Client: The target is a bacterial chemotaxis phosphatase CheX-like domain-containing protein: MSDSQREFMQQVSKVIVETVCSTVNTLFSIPLKSEEVAGIDKICDSDFICLVRLHDGEETATVRYGFEYSLMRRLVTAVYSEEMANDKAVLQDAGSEVANIVTGKVKEFINAQGHNLTADIPATIEGPFNEEEHDQTIDLIFYNAEDHLVVDVELGFSGADKSAAR

The starting nanobody, numbered sequentially along its chain, is: QVQLQESGGGLVQAGGSLRLSCAASGRGVNAYAMAWFRQTPGKEREFVAAIALEKGFTLYADSVKGRLTISRGNAKNTVSLQMNVLKPDDTAVYYCAAKSSPFSPDFDYWGQGTQVTVSS

A model of the two together, with the target as the first chain:
Amino acid sequence: MSDSQREFMQQVSKVIVETVCSTVNTLFSIPLKSEEVAGIDKICDSDFICLVRLHDGEETATVRYGFEYSLMRRLVTAVYSEEMANDKAVLQDAGSEVANIVTGKVKEFINAQGHNLTADIPATIEGPFNEEEHDQTIDLIFYNAEDHLVVDVELGFSGADKSAAR
Amino acid sequence: QVQLQESGGGLVQAGGSLRLSCAASGRGVNAYAMAWFRQTPGKEREFVAAIALEKGFTLYADSVKGRLTISRGNAKNTVSLQMNVLKPDDTAVYYCAAKSSPFSPDFDYWGQGTQVTVSS
Repeated sequence: MSDSQREFMQQVSKVIVETVCSTVNTLFSIPLKSEEVAGIDKICDSDFICLVRLHDGEETATVRYGFEYSLMRRLVTAVYSEEMANDKAVLQDAGSEVANIVTGKVKEFINAQGHNLTADIPATIEGPFNEEEHDQTIDLIFYNAEDHLVVDVELGFSGADKSAAR
Repeated sequence: QVQLQESGGGLVQAGGSLRLSCAASGRGVNAYAMAWFRQTPGKEREFVAAIALEKGFTLYADSVKGRLTISRGNAKNTVSLQMNVLKPDDTAVYYCAAKSSPFSPDFDYWGQGTQVTVSS
């Protein structure tokens, strides 16, 4: 992996960390710590996954969000009501909205480097999950004493700043 | 004292559209979140859609996803519900609700409701 590609991946990771922590803490008053983990399939332990694909023909990226129902129950209760938090479909929709917010910021950052990615609508997936690791994978875990949230990203392209070549 | 006022209900044919509006008013009102619920006679009230007003976070019931859209209105403490591709099963009294504090476990204030009738 080139130094410029390594720097790009670090910048994408930073955007994800900042956006997840800001979204969850600011919107729901749930502070999280983050840790980058290598070669770990922690997302397969999640209660459900929200998946967002970014694409522009040949360039693709996949961002996956592994959620626990216990965390989503706390989020929906904090913003809306305990009654709503008893509805599994509502909890999954809350996960999709978090996925939209975070992936939107990731897309903005990547496109600012000269790319032209479009995001698909999030898909909600329940296991079992099969994965292959790639060299351009970011794996992040967010946590506190009670909660976990996993985010991983697979990039199918080199992210070096294309705007500088013009 | 906070009061909620719904508007925009009425009769529409299946496949048609309606837009509901709701405004929260009162001294010092600053709704944290607003929502739509609906109720058919003989059934329990059910959640339709909700929005956290300052932050824009939205949620939908599975039965209305893709057809109904909640959004912030032009004025402070207002929401609208754009209802498209309406079905007879959407016939109900639609209630607006507001949550004035993030620390309350439930919505604090409720409107009187507006009738939506979808004919086949």

Consultant: All structures and binding changes here are a model's predictions, not observations.

Client: The first step is L59->V in CDR2, where the leucine rests against target V76, Y80, D93 and A94. Would the binder bind better or worse?

Consultant: Better, by prediction, so this becomes the parent, the best design so far. Valine trades target V76 for V90, and binder A52 loses its backbone hydrogen bond to Y80. A shorter side chain may sit more comfortably against these helices.

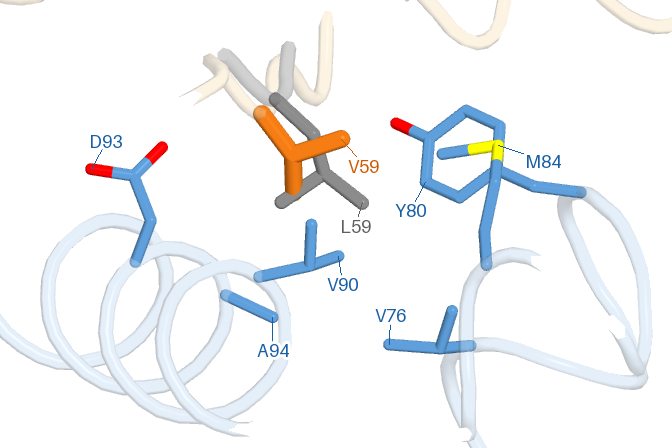
L59->V beside target V76, Y80, V90, D93 and A94, with the old side chain gray, the new one orange and target residues blue. Throughout, dashed lines are the polar contacts of just the one model drawn; the discussion ignores those that don't recur across predictions.

Client: K55 in CDR2 leans on target L27. Does K55->I make this a better binder?

Consultant: The model says it does, and the change is kept. Isoleucine still meets L27, and binder T58 gains a hydrogen bond to target E97. A hydrophobic side chain probably suits that leucine better than a charged one.

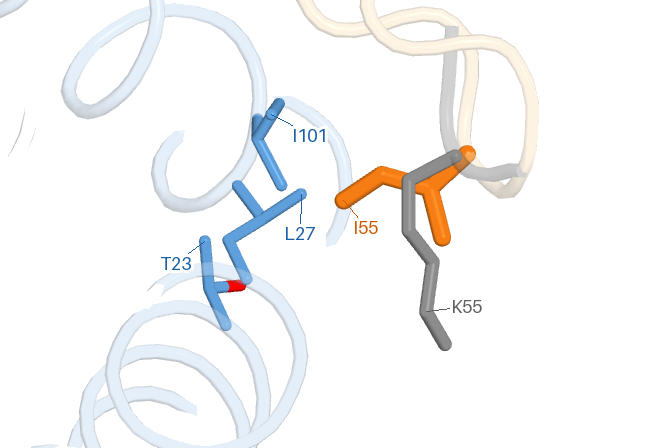
K55->I with target T23, L27 and I101.

Client: T58 in CDR2 hydrogen-bonds to target E97 through both backbone and side chain. If T58->A were the only difference from the parent, would binding remain the same?

Consultant: No, it is expected to decrease. Alanine only grazes target Y80, D93 and E97, and the hydrogen bonds disappear. The likely cause is the missing hydroxyl, a good partner for a carboxylate.

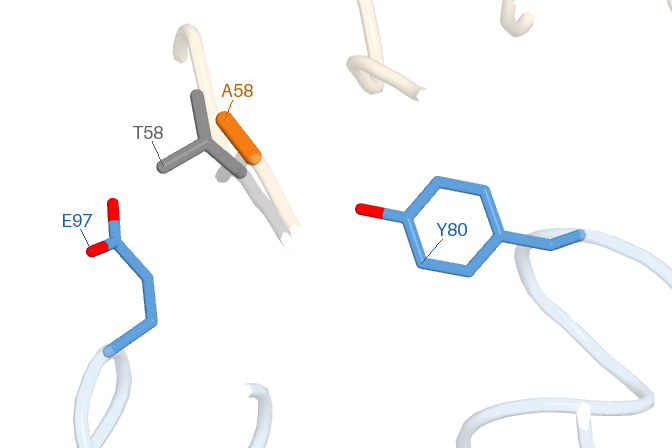
T58->A with target Y80 and E97.

Client: Binder V59 now lies against target Y80, V90 and A94. How does V59->Y compare with the parent in affinity?

Consultant: It falls far short in the prediction. The model cannot place this variant reliably, so its contacts are unknown. An aromatic ring is probably too bulky here.

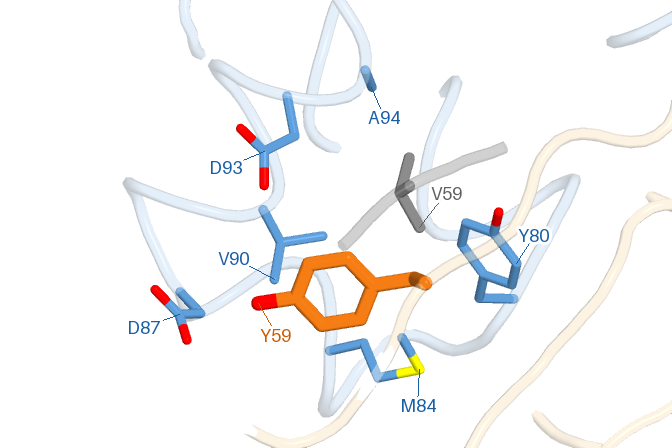
V59->Y among target Y80, M84, D87, V90, D93 and A94.

Client: A52 in CDR2 brushes target L27, V79 and Y80. What happens to binding with A52->S?

Consultant: Predicted binding deteriorates. Serine stays lightly in touch with V79 and Y80 but leaves L27. Its hydroxyl may be poorly accommodated on this largely nonpolar surface.

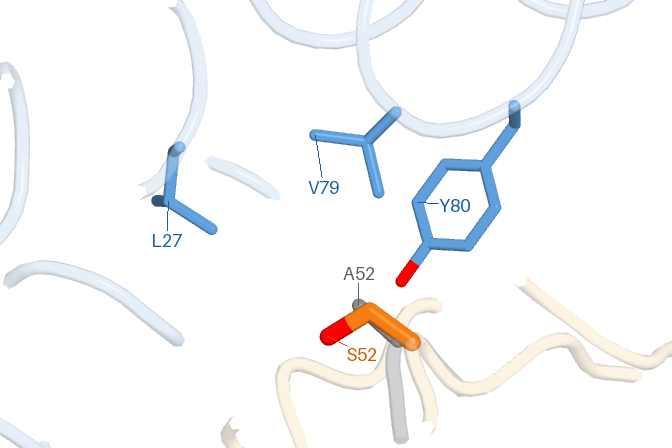
A52->S near target L27, V79 and Y80.

Client: Back to binder T58 and its hydrogen bonds with target E97. Would binding be better or worse after T58->V?

Consultant: Worse, the model suggests. Like alanine, valine loses the hydrogen bonds and just skims target Y80, D93 and E97. It has nearly threonine's shape, which points to the hydroxyl as the important feature.

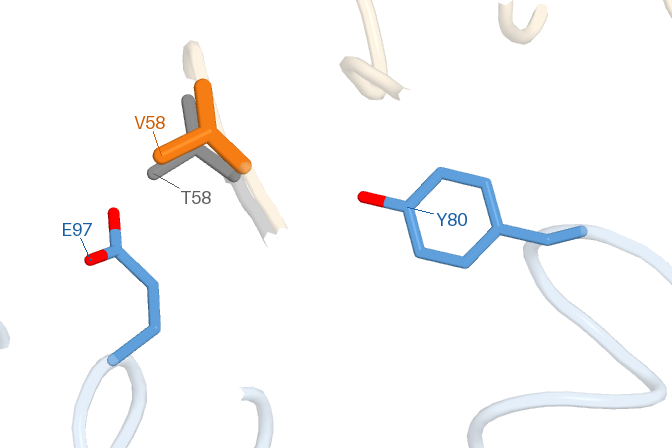
T58->V with target Y80 and E97.

Client: E54 in CDR2 contacts target T26. Does E54->H improve the binder?

Consultant: No, it is predicted to be about the same, so the parent stays. Histidine touches T26 more faintly, suggesting that neither this contact nor the negative charge contributes much.

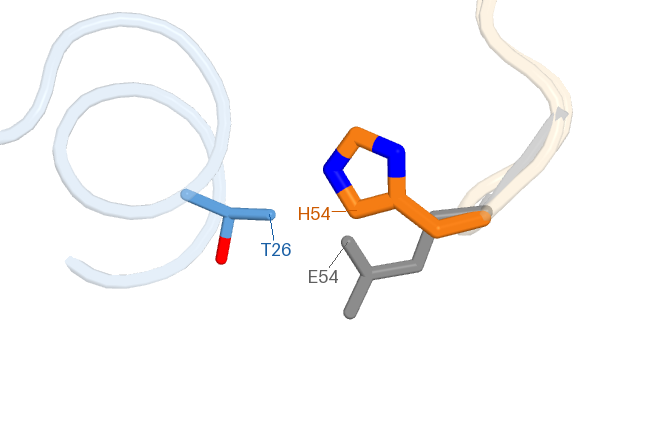
E54->H beside target T26.

Client: P105 in CDR3 forms a backbone-to-backbone hydrogen bond with target E82. With P105->S alone, would binding remain the same?

Consultant: Yes, it is expected to stay about level, and proline is retained. Serine makes the same bond, which needs only main-chain atoms and so probably tolerates the swap.

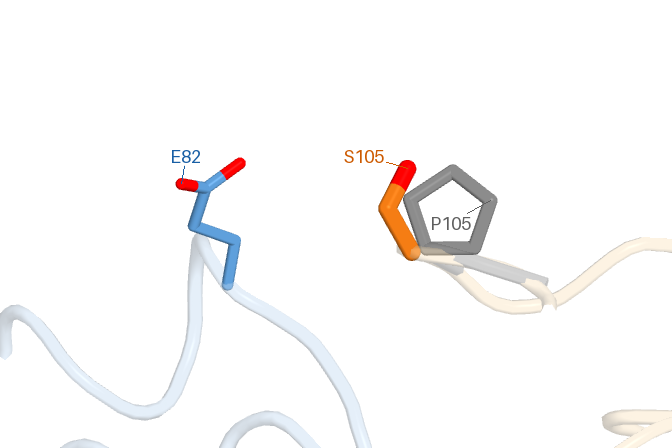
P105->S beside target E82.

Client: D106 in CDR3 has only glancing contact with target Y80 and S81. How does D106->G compare with the parent?

Consultant: It outperforms the parent in the model and takes its place. Glycine touches the same residues just as lightly, and binder K99 loses a hydrogen bond to the backbone of target T77, so the contacts don't explain the gain. Removing a negative charge may help, since D106 sits near target E83 in the starting design.

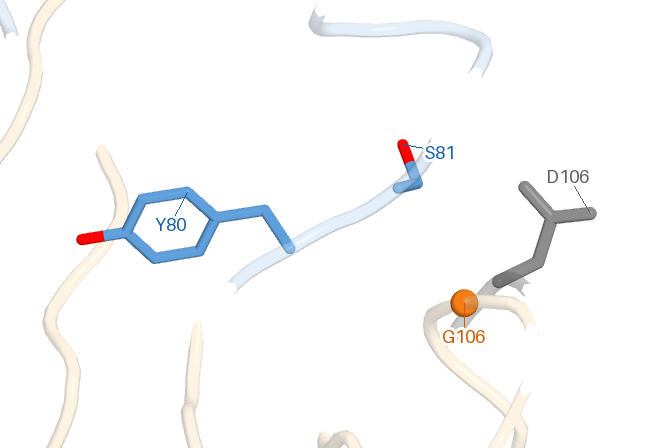
D106->G with target Y80 and S81.

Client: A50 in CDR2 sits against target Y80. What happens to binding with A50->L?

Consultant: The prediction is a sharp deterioration, with no trustworthy bound arrangement. Alanine probably leaves room for the tyrosine ring that leucine would take up.

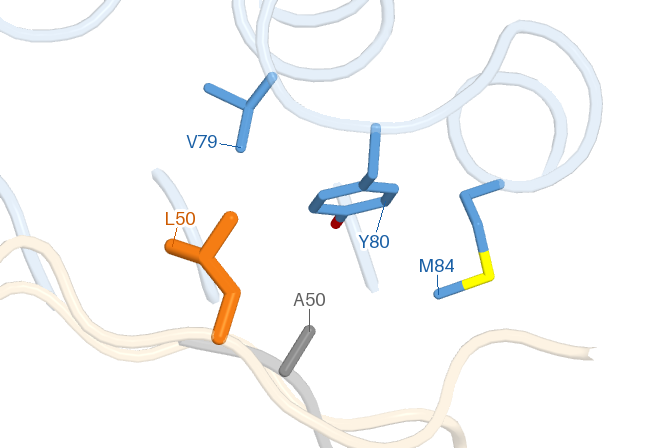
A50->L with target V79, Y80 and M84.

Client: Binder V59 still touches target Y80, V90 and A94. Would binding be better or worse after V59->L?

Consultant: Worse, by prediction. Leucine reaches target V76 and D93 but gives up V90, and binder A52 regains its backbone bond to Y80. This mirrors the first step. With the tyrosine result, it suggests that a compact fit matters more here than reach.

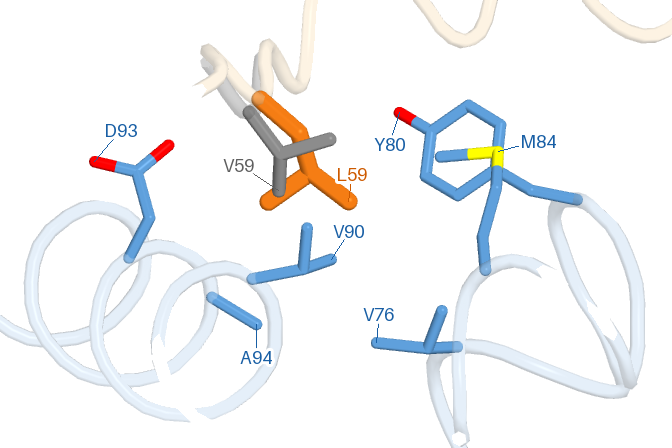
V59->L among target V76, Y80, V90, D93 and A94.

Client: F57 in CDR2 nestles among target L27, Y80, A94, E97, V98 and I101, and its backbone hydrogen-bonds to Y80. Does F57->R make a better binder?

Consultant: No, a far worse one is predicted, and no dependable complex emerges. Although target E97 is nearby, the pocket is mostly hydrophobic, and burying a charge there is probably costly.

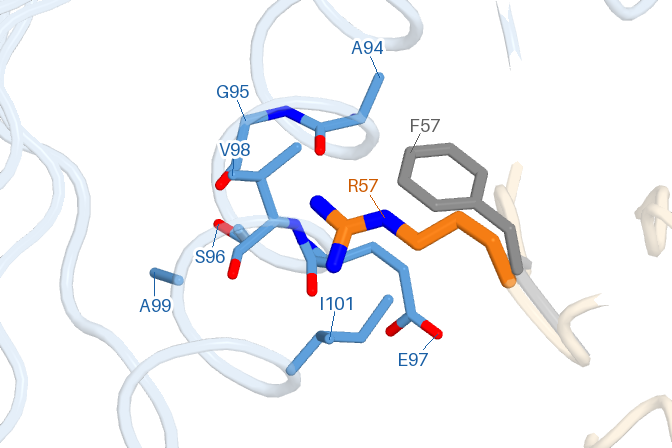
F57->R laid onto the parent's pose, with target A94, E97, V98 and I101.

Client: If F57->W in that same pocket were the only difference, would binding remain the same?

Consultant: No, computed binding drops steeply. Tryptophan keeps target Y80, A94 and E97, but exchanges L27, V98 and I101 for F28 and V79. Binder A50 and A52 gain contacts, while Y32 loses its hydrogen bond to target L27, T58 its backbone bond to E97, and V59 its contact with A94. The larger ring seems to fit poorly and shift its neighbors.

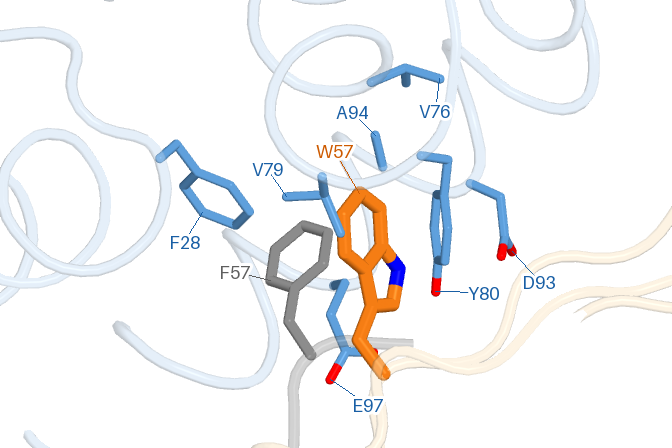
F57->W with target F28, V79, Y80, A94 and E97.

Client: F107 in CDR3 presses on target Y80 and M84. How does F107->T compare with the parent in affinity?

Consultant: Its predicted affinity falls far short. Threonine touches and hydrogen-bonds to Y80 but loses M84. The surroundings rearrange: target Y80 leaves binder A33 and meets A35 and F37, target V79 passes from Y32 to F57, and target V90 parts from F47. The phenyl ring probably helps hold Y80 in place, which the new bond cannot make up for.

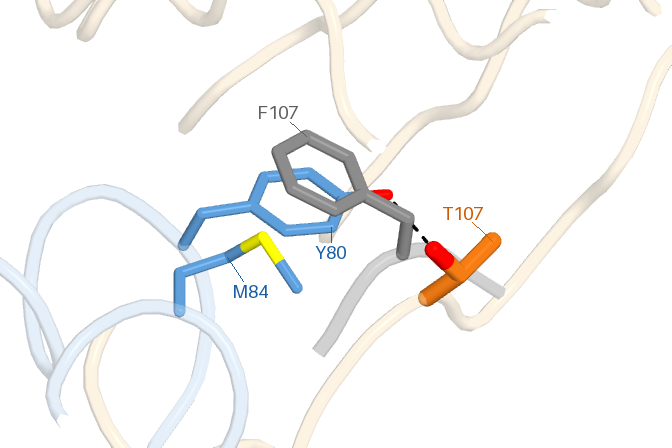
F107->T with target Y80 and M84.

Client: D108 in CDR3 has no consistent contact with the target. What happens to binding with D108->E?

Consultant: Binding deteriorates in the model. Glutamate makes no consistent contact either, and binder K99 gains a hydrogen bond to the backbone of target V79. The contacts don't account for the loss, though an effect on the loop's shape is possible.

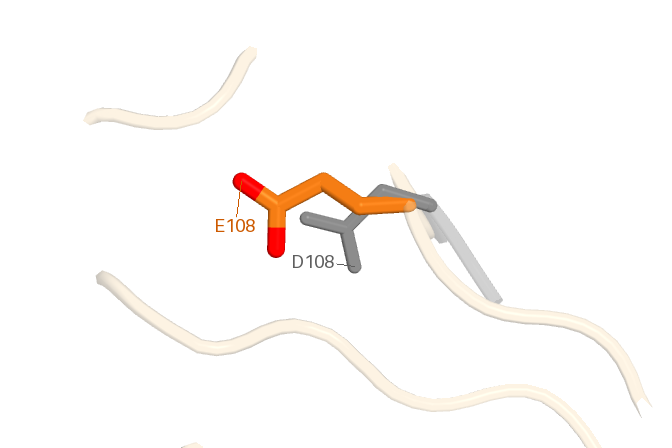
D108->E, with no target residue close enough to be drawn.

Client: A33 in CDR1 lies against target Y80. Would binding be better or worse after A33->I?

Consultant: Much worse, by prediction, and the model settles on no convincing placement. As at binder position 50, a larger side chain probably crowds the tyrosine.

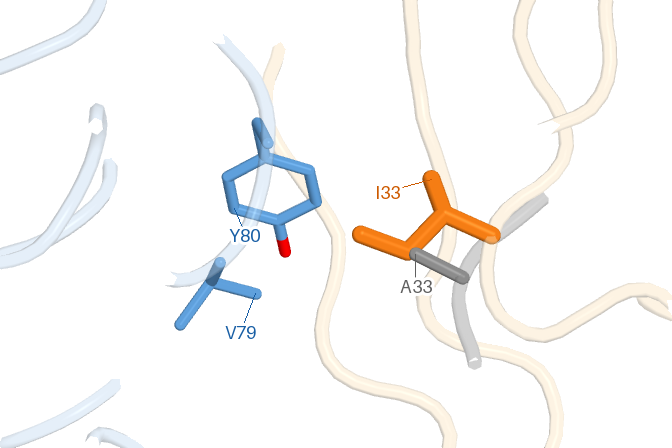
A33->I with target V79 and Y80.

Client: Which design comes out best overall?

Consultant: The one carrying K55->I + L59->V + D106->G. It is predicted to bind far better than the start, with moderate confidence in the modelled interface. Its sequence is: QVQLQESGGGLVQAGGSLRLSCAASGRGVNAYAMAWFRQTPGKEREFVAAIALEIGFTVYADSVKGRLTISRGNAKNTVSLQMNVLKPDDTAVYYCAAKSSPFSPGFDYWGQGTQVTVSS

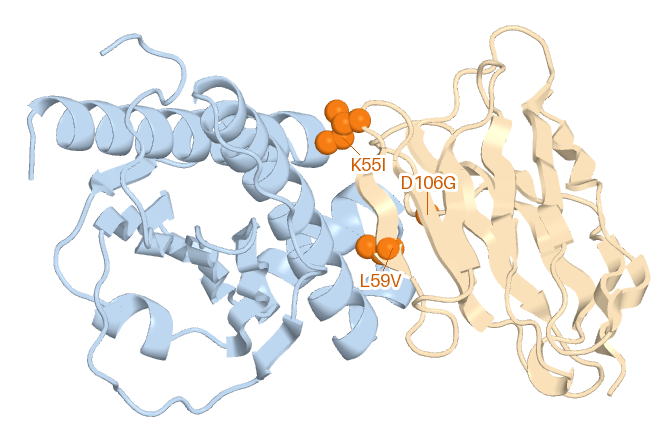
The whole final complex, with the target pale blue, the binder pale orange and the side chains that differ from the start as orange spheres.

Client: What does this target want from a binder?

Consultant: The predictions favor a close-fitting, mostly hydrophobic cradle for target Y80. On the binder, that means small alanines at 33 and 50, compact valine at 59, and phenylalanines at 57 and 107. F57 also fills the pocket by target L27, V98 and I101, while isoleucine at 55 covers L27.

Around that core, they favor threonine at 58 for target E97, along with alanine at 52, glycine at 106 and aspartate at 108. Binder Y32 and K99 hydrogen-bond to target backbone, F47 contacts target M84 and V90, and Y60 and K65 engage target D93, though no step tests these. Positions 54 and 105 tolerate the changes tried.

The things to avoid, on these predictions, are extra bulk around target Y80, a charge or larger ring at binder 57, a small polar residue at 107, and loss of the hydroxyl at 58.